Scientist: The target is a putative pterin-4-alpha-carbinolamine dehydratase: MMAEREPTCSDAEVEAALAALPGWYLQDGWIRRVFTTDGWPTTLMLVNAIGYVAEAAYHHPDLSVTWGRVIVKLRTHSAGGLTPKDFELARRLEEVVLWRPAGPGLTGTPNAFVRGGDPR

The starting minibinder is: SEEEERLEREEEELEDEMEDLIIALISKIRLLIRAARRLLEVIKSTKDPKKIEKELKAFMTIYKNTVEHIAKIIEQIKEVEEELKEVRKKLQ

Computed backbone of the complex, before any changes:
Amino acid sequence: MMAEREPTCSDAEVEAALAALPGWYLQDGWIRRVFTTDGWPTTLMLVNAIGYVAEAAYHHPDLSVTWGRVIVKLRTHSAGGLTPKDFELARRLEEVVLWRPAGPGLTGTPNAFVRGGDPR
Amino acid sequence: SEEEERLEREEEELEDEMEDLIIALISKIRLLIRAARRLLEVIKSTKDPKKIEKELKAFMTIYKNTVEHIAKIIEQIKEVEEELKEVRKKLQ
């Protein structure tokens, strides 16, 4: 009964979803996220991480990639607009990219390799 | 010189980052304006207190979260401004 095929999100639904996504913003019909890195090796790692998640979800963003930046752009091409899939994938990407260990075992990186830190 | 060229590239990268942050900031501000306009239209179109309360609660959630996002973007802008200032001093 969940209809993902044709219906796009209303303006109100987009606003509510973006209010829950700290780094994401609407521009020209796409939701977008800029991840800034400490340079090309981290940028390529990030592209691969995003690519893996997108393929697993079978929903794929457009990416703009430069030396220290990845801009992730999402919409649902087949629907001609934004659908719940776009926001679900955006949420997952935030969790993956900004994940840092909290437990006593894994101590996490000392490096600020992705700018922005905690999205909340 | 070689150092000047390196600093000019760094300046350009920071200016691009600033542009992206300003675009994000404007988008969040527009989101607040649209949400506020939607609430006002509901208040004008109905006198049902339950409908008004529901829409006000939705607006308050959007407002609280989006203001927090704006604050974080402003922090990032300030960081980039300081980095730009340092690079530009070296280019002087």

Where do they meet?

Colleague: Two binder helices lie across the target's helix around Glu15 and Ala19, the following loop, and strands bearing Tyr25 and Val34, reaching Arg115. Structures and outcomes here all come from computational prediction rather than experiment. Substituted residues are always the binder's, and the partners they touch are the target's.

Scientist: What happens with Glu17 to Leu, Ala24 to Gly, Arg38 to Asn and Asn65 to Tyr?

Colleague: Glu17 and Arg38 form salt bridges with Arg115 and Glu15, Ala24 touches Tyr25, and Asn65 hydrogen-bonds to Ala19's backbone. The candidate ranks far worse than the start, our initial reference. It has no reliable placement; lost charge pairs and a helix-loosening glycine may contribute.

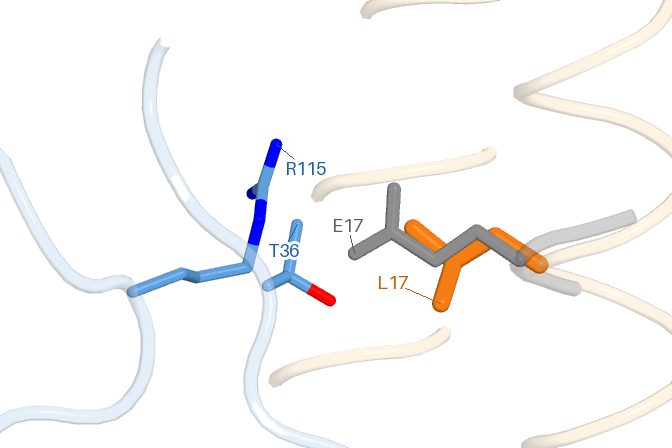
Glu17 to Leu, overlaid on the earlier pose, with the old side chain gray, the new orange, and target Thr36 and Arg115 blue. Throughout, dashed lines are the polar contacts of just the one model drawn; some don't hold up in repeat predictions, and the text doesn't count them.

Scientist: And Lys28 to Phe, Leu31 to Ala, Glu68 to Asp and Lys72 to Leu?

Colleague: Lys28 bonds to Trp24's backbone, Leu31 rests against Glu15 and Leu18, and Lys72 meets Pro119 and Arg120; Glu68 lacks a partner. Predicted affinity falls sharply, leaving the docking uncertain. Possibly it matters that phenylalanine's ring cannot donate lysine's hydrogen bond and alanine fills less space.

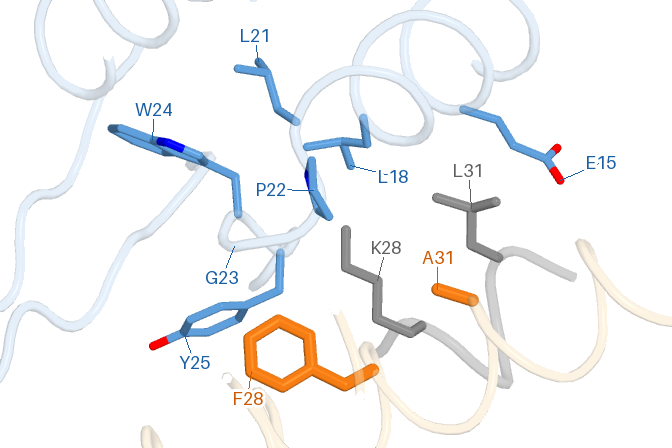
Lys28 to Phe and Leu31 to Ala, near target Glu15, Leu18 and Trp24.

Scientist: What about Lys72 to Ile, Gln76 to Glu, Glu79 to His and Glu83 to Gln?

Colleague: Lys72 touches the target's tail, Gln76 grazes Gly116, Glu79 grazes Arg115, and Glu83 pairs with that arginine. The modelled interface deteriorates. These positions keep almost no contact, and binder Asn65 loses its backbone bond, apparently outweighing gains elsewhere.

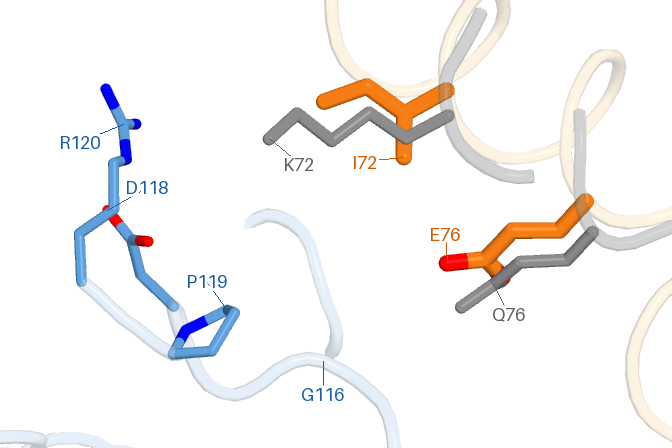
Lys72 to Ile and Gln76 to Glu, near target Gly116, Pro119 and Arg120.

Scientist: Arg9 to Lys, Glu13 to Asn, Ile62 to Val and Asn65 to Lys?

Colleague: Arg9 has no steady partner, Glu13 brushes Trp67 and Arg69, Ile62 covers Glu15, Ala16 and Ala19, and Asn65 bonds to Ala19. This candidate is predicted to bind better and becomes the reference. Lys9 and Asn13 settle against Trp67, with Asn13 also reaching Gly68. That added packing may outweigh the contacts lost at 62 and 65.

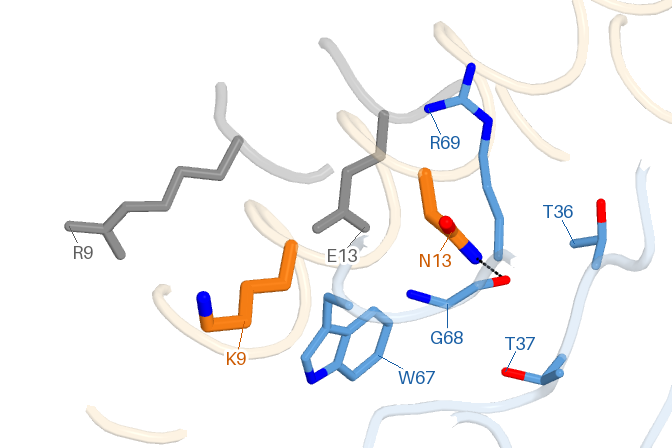
Glu13 to Asn and Arg9 to Lys, near target Trp67 and Gly68.

Scientist: How about Glu17 to Gln, Ala24 to Glu, Ala35 to Val and Glu83 to Ala?

Colleague: Both glutamates pair with Arg115, Ala24 meets Tyr25, and Ala35 skims Glu15. The set is predicted to be strongly deleterious. No dependable arrangement emerges, but placing a charge against Tyr25 while removing both arginine partners could be costly.

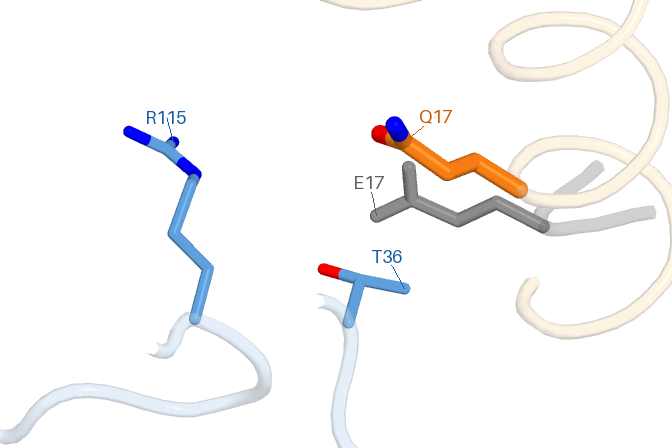
Glu17 to Gln, near target Thr36 and Arg115.

Scientist: Ala24 to Leu with Tyr63 to Phe?

Colleague: Ala24 touches only Tyr25, and Tyr63 makes no lasting contact. Predicted affinity rises, so both carry forward. Leu24 spans Gly23 and Tyr25, and binder Lys28 adds backbone bonds to Leu21 and Pro22, though binder Ser27 loses its bond to Leu26. Fuller hydrophobic packing is plausible, but Phe63, still without contact, could act indirectly.

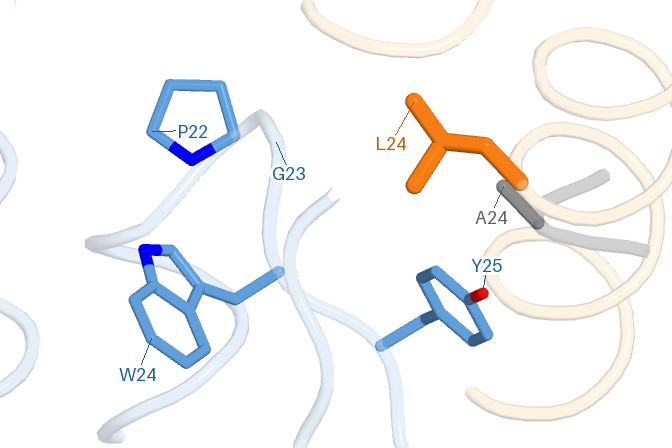
Ala24 to Leu, near target Gly23 and Tyr25.

Scientist: And Lys65 to Asp with Glu83 to Pro?

Colleague: Lys65 lies against Ala19, and Glu83 pairs with Arg115. This ranks worse. Asp65 retains its contact, Pro83 has none, and binder Asn13 loses its hold on Thr37 and Gly68. Proline may distort the helix.

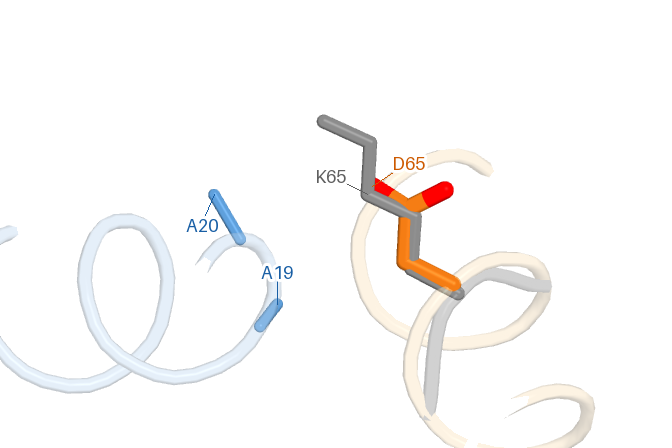
Lys65 to Asp, near target Ala19 and Ala20.

Scientist: What of Leu14 to Phe, Glu17 to Lys, Asp20 to Glu and Arg38 to Thr?

Colleague: Leu14 grazes Arg115, while the other three form salt bridges with Arg115, Arg69 and Glu15, respectively. The candidate is predicted to bind worse. All three bridges vanish, although Thr38 hydrogen-bonds to Glu15. Lysine probably suits Arg115 poorly, and position 20 may need aspartate's shorter reach.

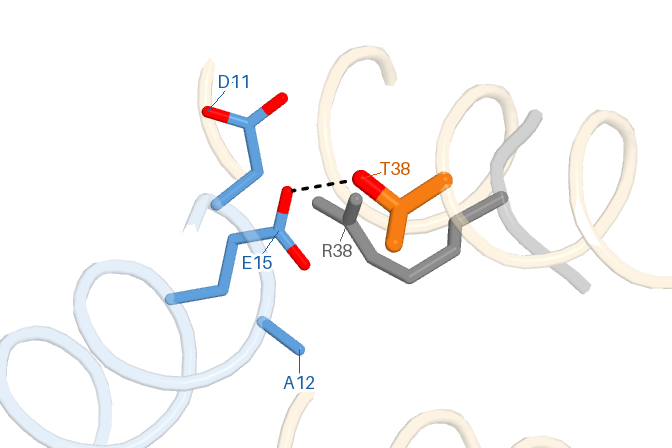
Arg38 to Thr, near target Asp11, Ala12 and Glu15.

Scientist: Asn13 to Thr, Ser27 to Val, Arg38 to Leu and Lys65 to Ile?

Colleague: Asn13 bonds to Thr37's backbone, Ser27 touches Tyr25, Arg38 pairs with Glu15, and Lys65 meets Ala19. The modelled interface deteriorates severely. Without a trustworthy structure, lost polar interactions are only a suspected cause.

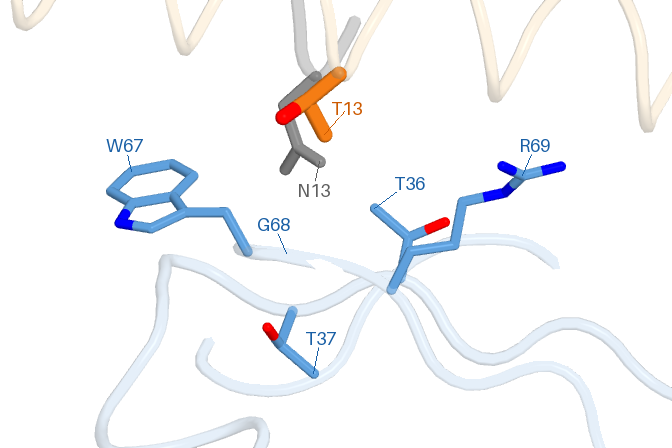
Asn13 to Thr, near target Thr37, Trp67 and Gly68.

Scientist: How do Ile23 to Val, Leu24 to Val, Lys28 to Arg and Arg38 to Lys fare?

Colleague: Ile23 and Leu24 contact Tyr25, Lys28 bonds to the preceding loop, and Arg38 pairs with Glu15. The candidate ranks far worse, with its placement unresolved. Charge and hydrophobic character are preserved, suggesting that length and shape matter somewhere among these positions.

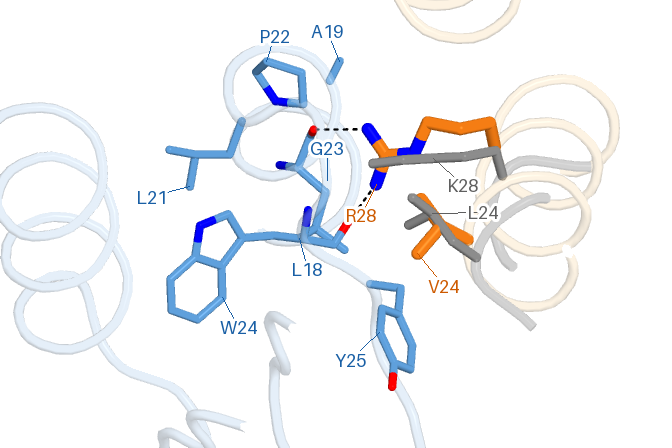
Lys28 to Arg and Leu24 to Val, near target Pro22, Trp24 and Tyr25.

Scientist: Glu10 to Lys, Thr66 to Val, Glu68 to Lys and His69 to Gln?

Colleague: Glu10 brushes Trp67, Thr66 brushes Ala19, Glu68 is unpartnered, and His69 touches Ala19 and Pro22. The modelled interface improves, making this the reference. Val66 packs against Ala19, while Gln69 bonds to that residue's backbone and still touches Pro22. These seem likelier contributors than the lysines, which gain no contacts.

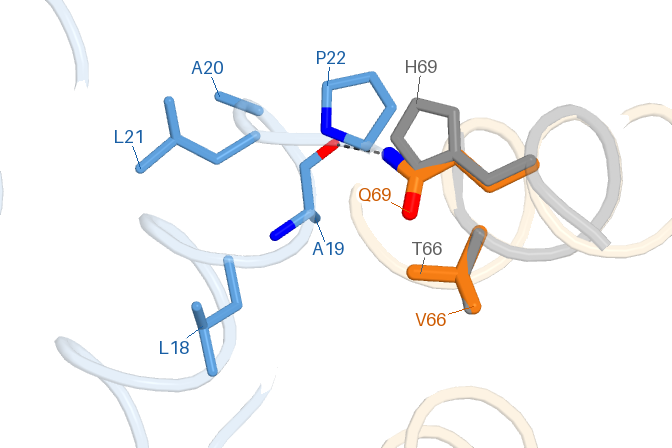
His69 to Gln and Thr66 to Val, near target Ala19 and Pro22.

Scientist: And Glu17 to Leu, Leu24 to Phe, Lys28 to Leu and Glu83 to Trp?

Colleague: The glutamates pair with Arg115, Leu24 covers Gly23 and Tyr25, and Lys28 bonds to the backbone at Leu18, Leu21, Pro22 and Trp24. Predicted affinity falls steeply. Phe24 adds Trp24, and Leu17 and Trp83 reach Pro119, but Leu28 loses contact. Extra packing apparently cannot replace the missing polar interactions.

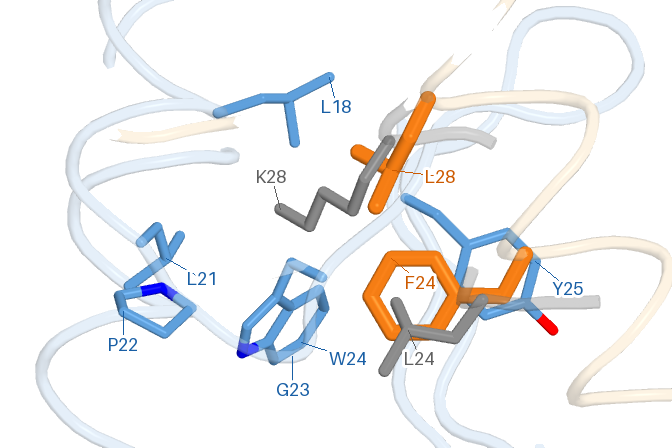
Leu24 to Phe and Lys28 to Leu, near target Pro22, Trp24 and Tyr25.

Scientist: Lys9 to Leu, Glu17 to Tyr, Lys28 to Val and Arg38 to Tyr?

Colleague: In order, these engage Trp67, Arg115, the loop backbone and Glu15. The candidate is predicted to bind much worse. Leu9 and Tyr17 preserve packing, but Val28 and Tyr38 disengage. Losing the backbone bonds and two salt bridges is the likely cost.

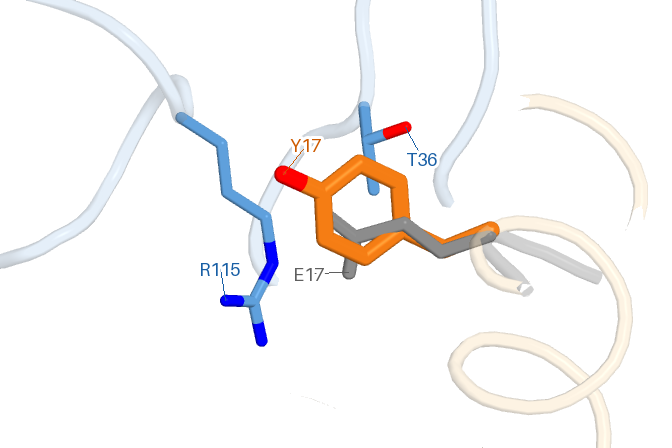
Glu17 to Tyr, near target Thr36 and Arg115.

Scientist: What about Glu83 to Arg with Lys85 to Ala?

Colleague: Glu83 pairs with Arg115, and Lys85 has no regular partner. The pair is predicted to be neutral, so the reference stays. Arg83 lies against Arg115 despite their like charges, suggesting this salt bridge is dispensable.

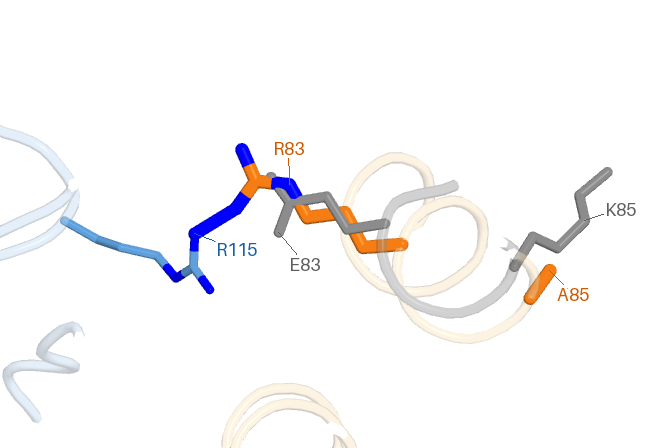
Glu83 to Arg and Lys85 to Ala, with target Arg115.

Scientist: Glu17 to Gln, Leu31 to Ala, Lys65 to Asn and Gln69 to Arg?

Colleague: Glu17 pairs with Arg115, Leu31 touches Glu15 and Leu18, and the others meet Ala19. This ranks far worse. Arg69 keeps the backbone bond, but Gln17 lacks the salt bridge, Ala31 only grazes Glu15, and Asn65 disengages. Binder Lys28 and Arg38 also lose interactions, so Leu31 may help seat its helix.

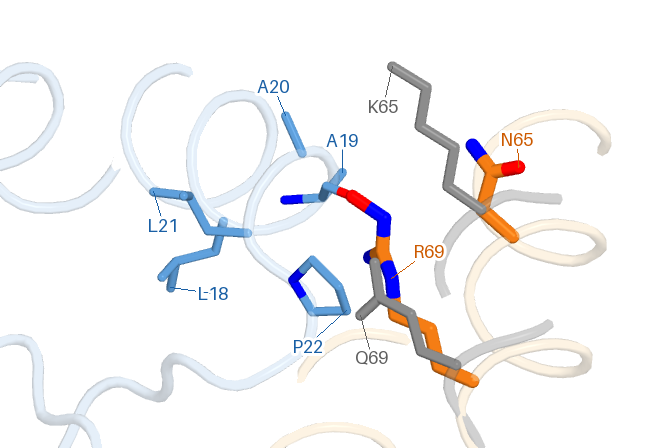
Gln69 to Arg and Lys65 to Asn, near target Ala19 and Pro22.

Scientist: And Asn13 to Tyr, Val62 to Ser, Val66 to Pro and Glu83 to Ala?

Colleague: Asn13 bonds to Thr37, both valines touch Ala19, and Glu83 pairs with Arg115. The combination is predicted to be highly deleterious. Tyr13 keeps only Trp67, and the others lose contact. A mid-helix proline probably compounds the lost bond and packing.

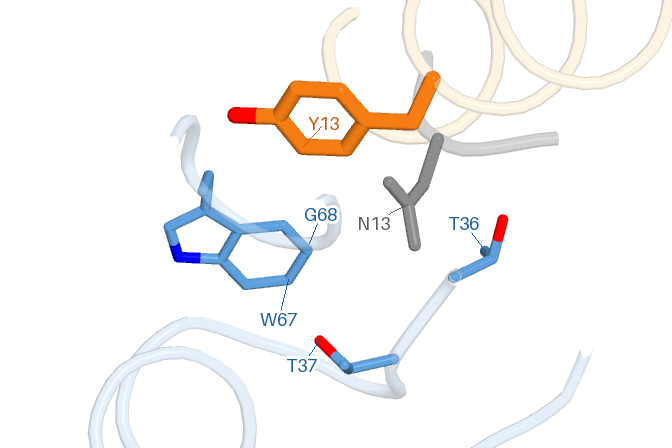
Asn13 to Tyr, near target Thr37, Trp67 and Gly68.

Scientist: Which design comes out best?

Colleague: The one carrying Lys9, Lys10, Asn13, Leu24, Val62, Phe63, Lys65, Val66, Lys68 and Gln69. It ranks far better than the start, with a confidently modelled interface: SEEEERLEKKEENLEDEMEDLIILLISKIRLLIRAARRLLEVIKSTKDPKKIEKELKAFMTVFKKVVKQIAKIIEQIKEVEEELKEVRKKLQ

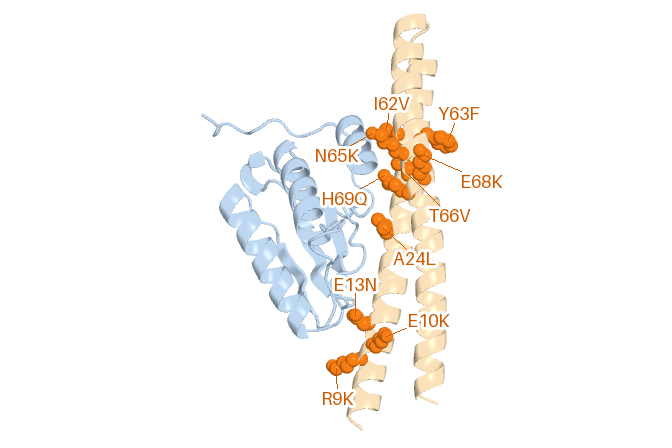
The final complex, with the target pale blue, the binder pale orange, and side chains differing from the start as orange spheres.

Scientist: So what does this target want from a binder?

Colleague: Substitutions come in groups, so individual roles are inferred. The predictions favor a binder with Lys28 donating hydrogen bonds to the target's loop backbone, flanked by hydrophobic Leu24 on Tyr25 and Leu31 on Leu18. They favor complementary charges: binder Glu17 and Asp20 against target Arg115 and Arg69, and binder Arg34 and Arg38 against target Glu15. Amides at binder positions 13 and 69 suit the backbone at Thr37 and Ala19, with Lys9 resting on Trp67 and valines at 62 and 66 on Ala19. Position 83 appears tolerant of charge reversal.

The predictions disfavor combinations that replace Lys28 or Arg38, remove the acid at 17, shrink Leu31 or put proline in a helix. Even chemically similar substitutions can, together, undo the modelled fit.